User: The target is a putative pterin-4-alpha-carbinolamine dehydratase from the Terrabacteria group: MSDAADKNVLDDEQITEALAELPGWAHTEGALTFTAKCESAEAAIGLFDKIAAAAENANHHPDVLWSYNEITVDLSSHDVGGVTQRDTRLAKTISGLAEAAGAQVYDGQD

The starting nanobody, numbered sequentially, is: QVQLVESGGGLVQAGGSLRLSCAASGSIVGLHRAGWYRQAPGKQRELVAAILGFRRIIYADSVKGRFTLSRDNAKNTVYLQMNSLKPEDTAVYYCNVIDYEEYWGQGTQVTVSS

Predicted starting complex, target first:
Amino acid sequence: MSDAADKNVLDDEQITEALAELPGWAHTEGALTFTAKCESAEAAIGLFDKIAAAAENANHHPDVLWSYNEITVDLSSHDVGGVTQRDTRLAKTISGLAEAAGAQVYDGQD
Amino acid sequence: QVQLVESGGGLVQAGGSLRLSCAASGSIVGLHRAGWYRQAPGKQRELVAAILGFRRIIYADSVKGRFTLSRDNAKNTVYLQMNSLKPEDTAVYYCNVIDYEEYWGQGTQVTVSS
């Protein structure tokens, strides 16, 4: 993958297209955000560990909030001040991890 | 131990407004996951509005544009401003906060008459 393409800030149409494949993710205030509810606090810890490993492998790291049995993830590319393909790519991986964990995804109107 | 104290419910005519409050007492870190659910007789409890993490607030489709969720972190309180109320909004409204555990209020009745 091209280093230059990975740093391109996506416009609203591109983000909308990416979000169509990312159930439960939203774009707000310059970040992609996602909240998953696990069966237990222990399950949420497990999901966080997998998200952290994926972030390390991608060398791209989200802001994460853990509250009891829930994990919230915010992704943005601070080096370029917006959402890039690095964010949408990692969001896709995180969605897969949440699904594999059996987590429920919050999906309401923003 | 955390307690959630709900207030602001009552009887109101259709088209009217109510403001629900939920004050969290005891030790909590913040209101990063807090909101309101409601349950009408014979129906399942449904999400009305919730704060999800750092910046996101979500609403049920049936209330979007009419209800506004907000918080006052200094008072550990979340608010639900309910405008343009309809009889279909009649339900028991429950405050929900997730911090180190999941906490629920005991519910406050909202009744909207035609």

All structures and binding outcomes discussed here are computed, not measured in an assay.

The first step is L52I in the binder's CDR2, where leucine rests against target T35 and Y106. What happens?

Expert: Predicted binding is greatly reduced, and no reliable complex emerges. Isoleucine branches closer to the backbone, which may fit poorly here. The starting design remains the baseline.

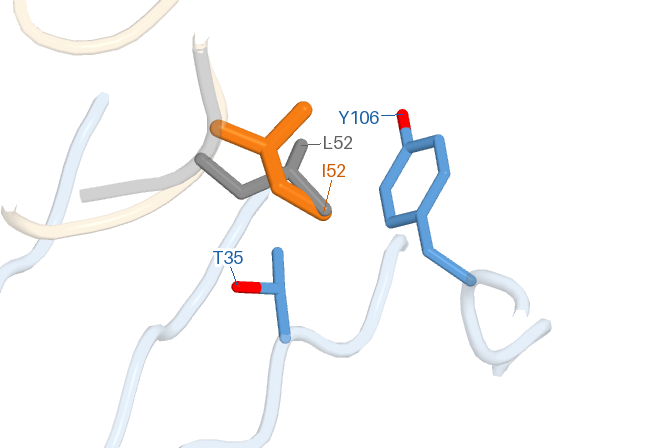
L52I is shown near target T35 and Y106, with the old side chain gray, the new one orange and target residues blue. Only one of the repeated predictions is pictured each time, with dashes for its possible hydrogen bonds; the description keeps to bonds found in a majority of the models.

User: Binder R56 forms a salt bridge with target D110, hydrogen-bonds to the G24 backbone and touches A26 and T33. What about R56K?

Expert: It scores far below the baseline, with no dependable placement on the target. Charge alone seems insufficient, perhaps because lysine lacks arginine's reach and flat hydrogen-bonding head.

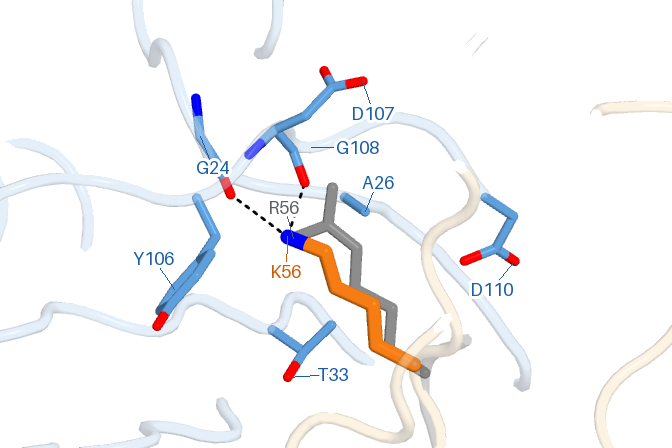
R56K is shown with target G24, A26, T33 and D110.

User: How does I58V fare? This CDR2 isoleucine lies against target G108 and Q109.

Expert: It is expected to reduce affinity. Valine keeps G108 but loses Q109, as does the binder's framework residue D61, so the shorter side chain may loosen the hold on this loop.

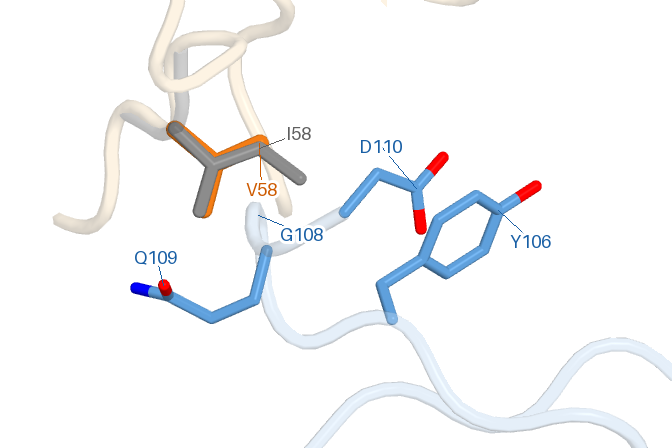
I58V appears beside target G108 and Q109.

User: What if L52Y replaces the leucine next to target T35 and Y106?

Expert: The variant is predicted to bind far worse, and its position is uncertain. Together with L52I, this suggests a space suited to leucine's particular shape.

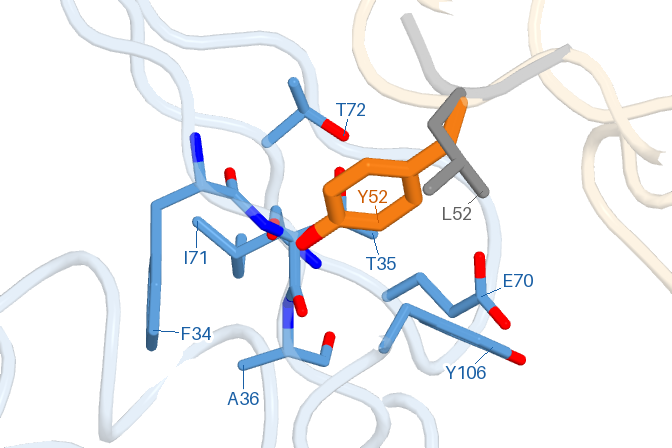
L52Y is overlaid on the earlier design's pose, near target T35, T72 and Y106.

User: In CDR3, E101 only grazes target Y68. What does E101Y do?

Expert: Predicted binding is essentially unchanged, so the mutation is not kept. The new ring settles against Y68, apparently adding little.

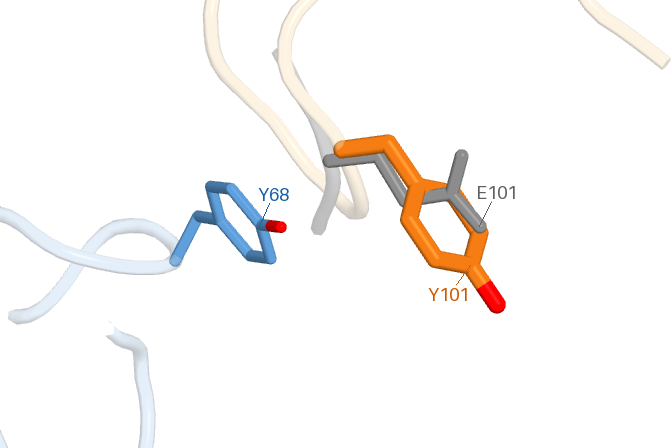
E101Y is shown beside target Y68.

User: CDR2's F54 covers target strand residues D63, V64, L65 and D74. How does F54H compare?

Expert: It scores about level with the baseline, which stays. Histidine merely brushes D74, while binder R55 gains contact with target A31 and a hydrogen bond to the E29 backbone, possibly compensating.

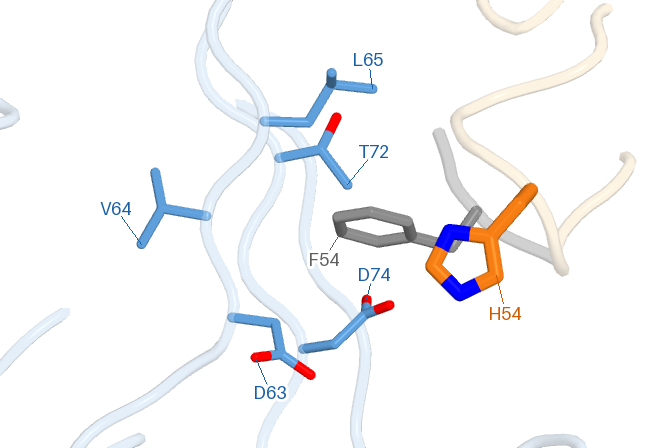
F54H appears with target D63, V64, L65 and D74.

User: CDR3's I98 contacts target S67, Y68 and E70. What follows from I98R?

Expert: Predicted binding falls sharply. Although E70 offers an opposite charge, no trustworthy complex is modelled, so contacts cannot explain the loss.

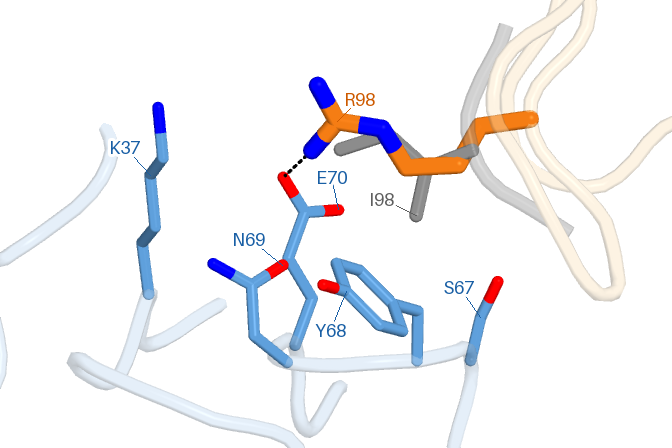
I98R is shown among target K37, S67, Y68 and E70.

User: And F54Y, adding a hydroxyl to the ring over target D63, V64, L65 and D74?

Expert: Expected affinity is about the same, and phenylalanine stays. Tyrosine only skims L65, and binder R33 comes near the similarly charged target K37. These contacts do not explain why the prediction holds steady.

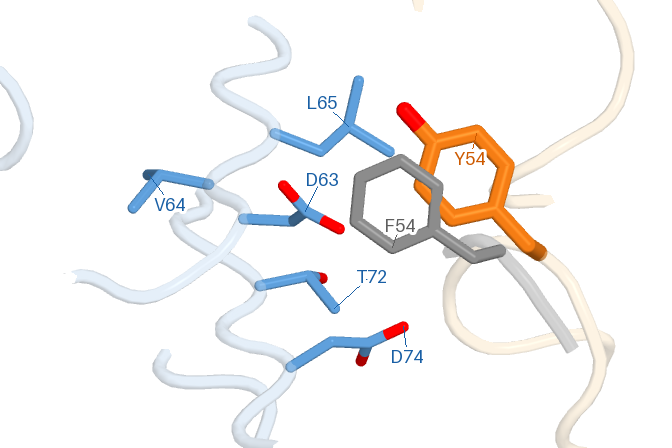
F54Y is drawn with target D63, V64, L65 and D74.

User: What about F54W, at that same patch of target D63, V64, L65 and D74?

Expert: It is expected to enhance affinity and joins the baseline. Tryptophan touches the same residues, and its larger ring may cover them more fully than any of the single rings.

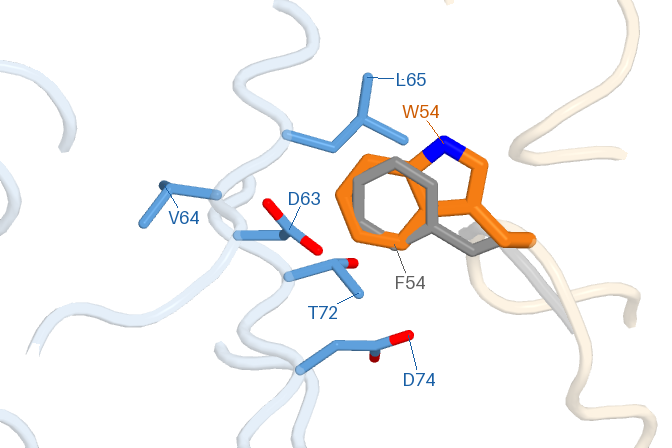
F54W is shown against target D63, V64, L65 and D74.

User: In this baseline, binder I98 touches target S67 and Y68. What does I98K do?

Expert: Predicted binding is improved, and I98K is carried forward. Lysine keeps those contacts and adds a salt bridge to target E70 and a hydrogen bond to N69. Binder R33 gains target S67, while binder L52 loses T35.

The new polar bonds probably outweigh the nearby positive charge of target K37. Arginine's bulkier head may not fit here, though it was tried before F54W.

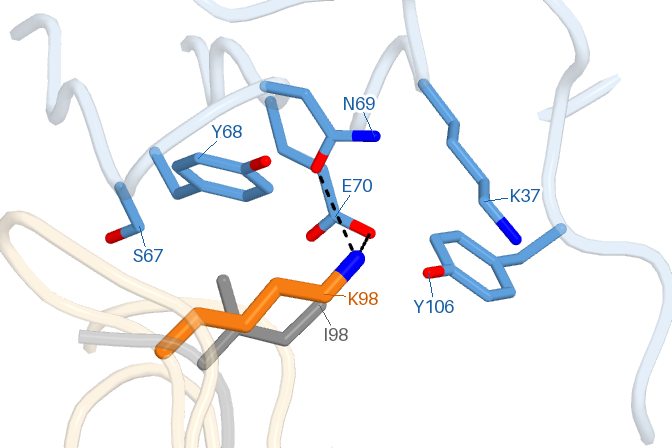
I98K appears among target K37, S67, Y68, N69 and E70.

User: CDR1's H32 leans on target L65. How does H32N fare?

Expert: It scores above the baseline and is kept. Asparagine hardly reaches L65, so the contacts offer no clear reason for the gain.

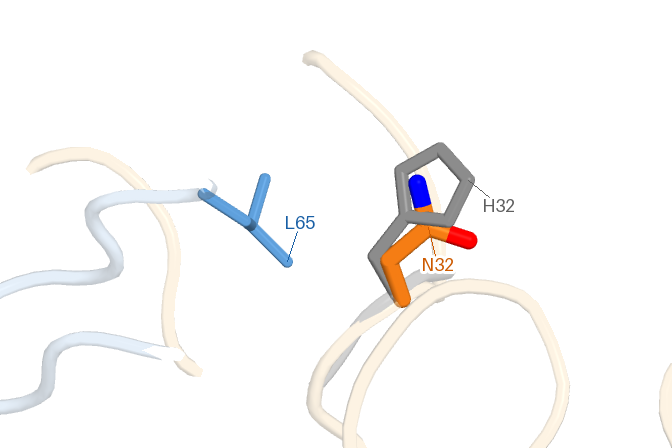
H32N is shown next to target L65.

User: What about E101F, replacing the glutamate that skims target Y68?

Expert: Predicted binding is unchanged, and the baseline stands. Phenylalanine also makes only glancing contact with Y68.

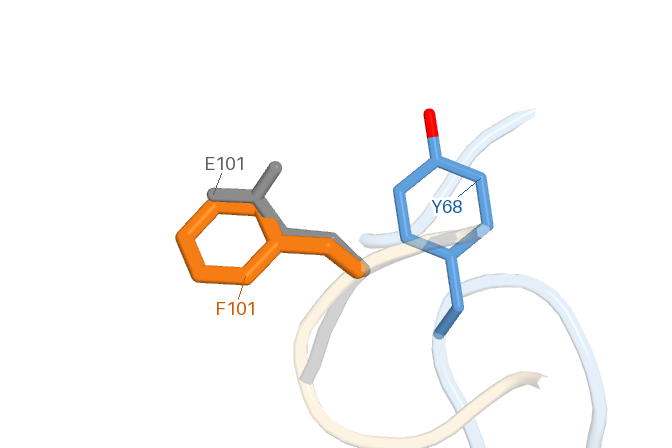
E101F is drawn beside target Y68.

User: CDR1's R33 touches target S67, forms a salt bridge with E70 and hydrogen-bonds to Y106. What happens with R33F?

Expert: It is predicted to bind worse. The ring lies against target L65, S67, E70 and T72, and binder N32, L52 and I58 gain packing. That apparently cannot repay the lost salt bridge and hydrogen bond.

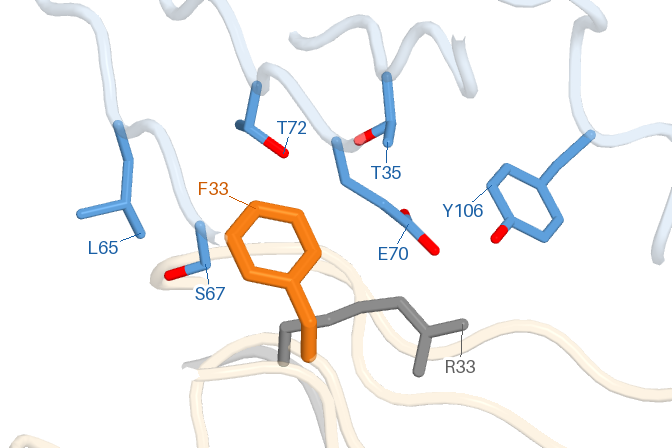
R33F appears with target L65, S67, E70, T72 and Y106.

User: How does E101M compare with glutamate's light touch on target Y68?

Expert: It scores about the same and is not adopted. Methionine scarcely meets Y68 either, suggesting that this position is peripheral.

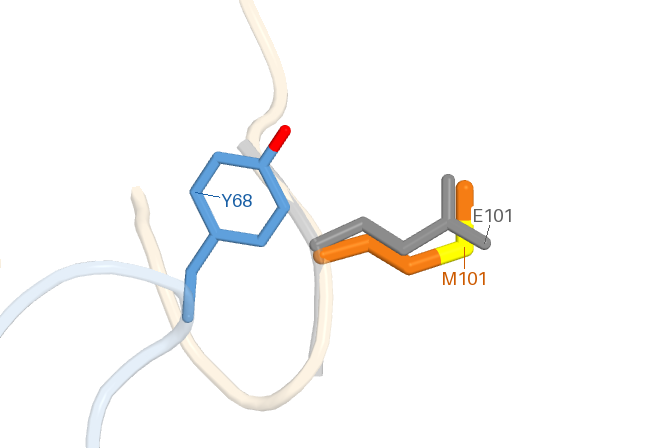
E101M is shown near target Y68.

User: Binder Y59 shares a backbone-to-backbone hydrogen bond with target Q109. What does Y59L do?

Expert: It is expected to reduce affinity. That bond disappears, and leucine only brushes target D110. Binder R56 loses its salt bridge to D110, and binder D61 lets go of Q109. Tyrosine may position the stretch of nanobody that holds the target's tail.

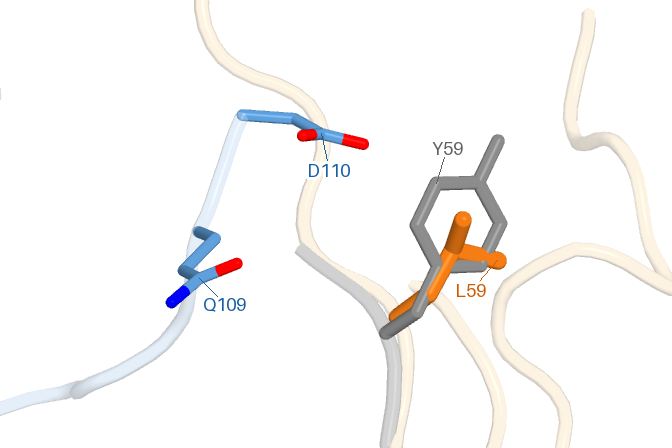
Y59L is drawn with target Q109 and D110.

User: What about R56N, replacing the arginine that spans target G24, A26, T33 and D110?

Expert: Predicted binding is greatly reduced. Asparagine retains only T33, and binder Y59, D61 and K64 lose contacts with target Q109, although binder L52 gains backbone hydrogen bonds to target T35 and T72. Given R56K as well, arginine seems particularly suited to linking the target's strands and tail.

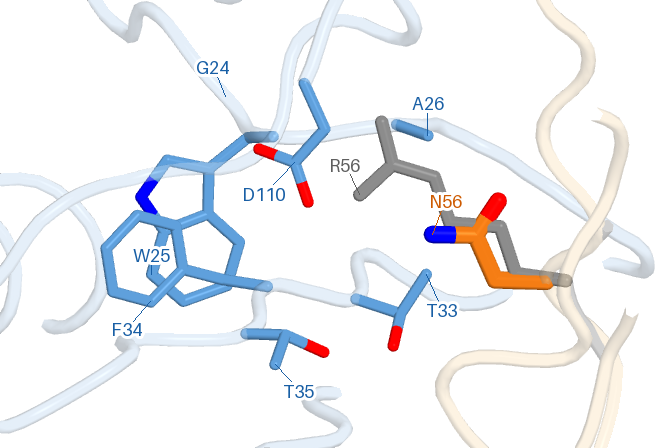
R56N appears with target G24, A26, T33 and D110.

User: CDR2's R55 forms salt bridges with target E29 and D74, hydrogen-bonds to the E29 backbone and touches T28 and A31. How does R55W fare?

Expert: It scores far below the baseline, without a convincing bound arrangement. A bulky neutral ring probably cannot replace a positive charge between these acidic residues.

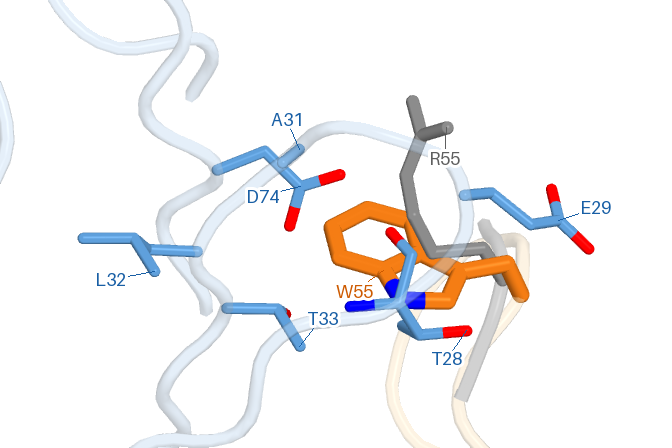
R55W is overlaid on the earlier design's pose, near target T28, E29, A31 and D74.

User: Which design comes out best overall?

Expert: H32N/F54W/I98K is predicted to bind far better than the starting nanobody, with a confidently modelled interface. Its sequence is: QVQLVESGGGLVQAGGSLRLSCAASGSIVGLNRAGWYRQAPGKQRELVAAILGWRRIIYADSVKGRFTLSRDNAKNTVYLQMNSLKPEDTAVYYCNVKDYEEYWGQGTQVTVSS

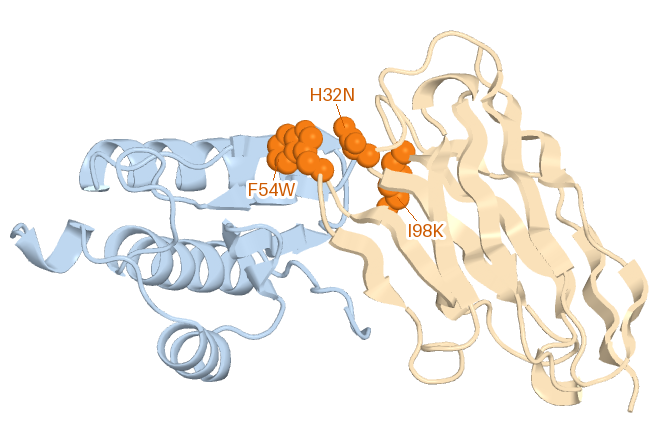
The whole final complex shows the target in pale blue and the binder in pale orange, with the H32N/F54W/I98K side chains as orange spheres.

User: What does this target want from a binder?

Expert: The predictions favor positive side chains matched to the target's acidic residues: binder R55 with E29 and D74, R56 with D110, and R33 and K98 with E70. For packing, they favor binder W54 over target D63 to L65 and D74, and binder L52 and I58 against target Y106. Asparagine is preferred to histidine at binder position 32, for unclear reasons. Binder Y59, D61 and K64 hold the target's tail at Q109 and D110, while binder D99 and E102 engage target Y68.

The predictions argue against removing the interface arginines, shortening binder I58 or replacing Y59 with leucine, and show no benefit from hydrophobic residues at 101. They also discourage treating similar side chains as interchangeable: position 52 prefers leucine to isoleucine as well as to tyrosine, 56 prefers arginine to lysine, and 98 appears to prefer lysine to arginine.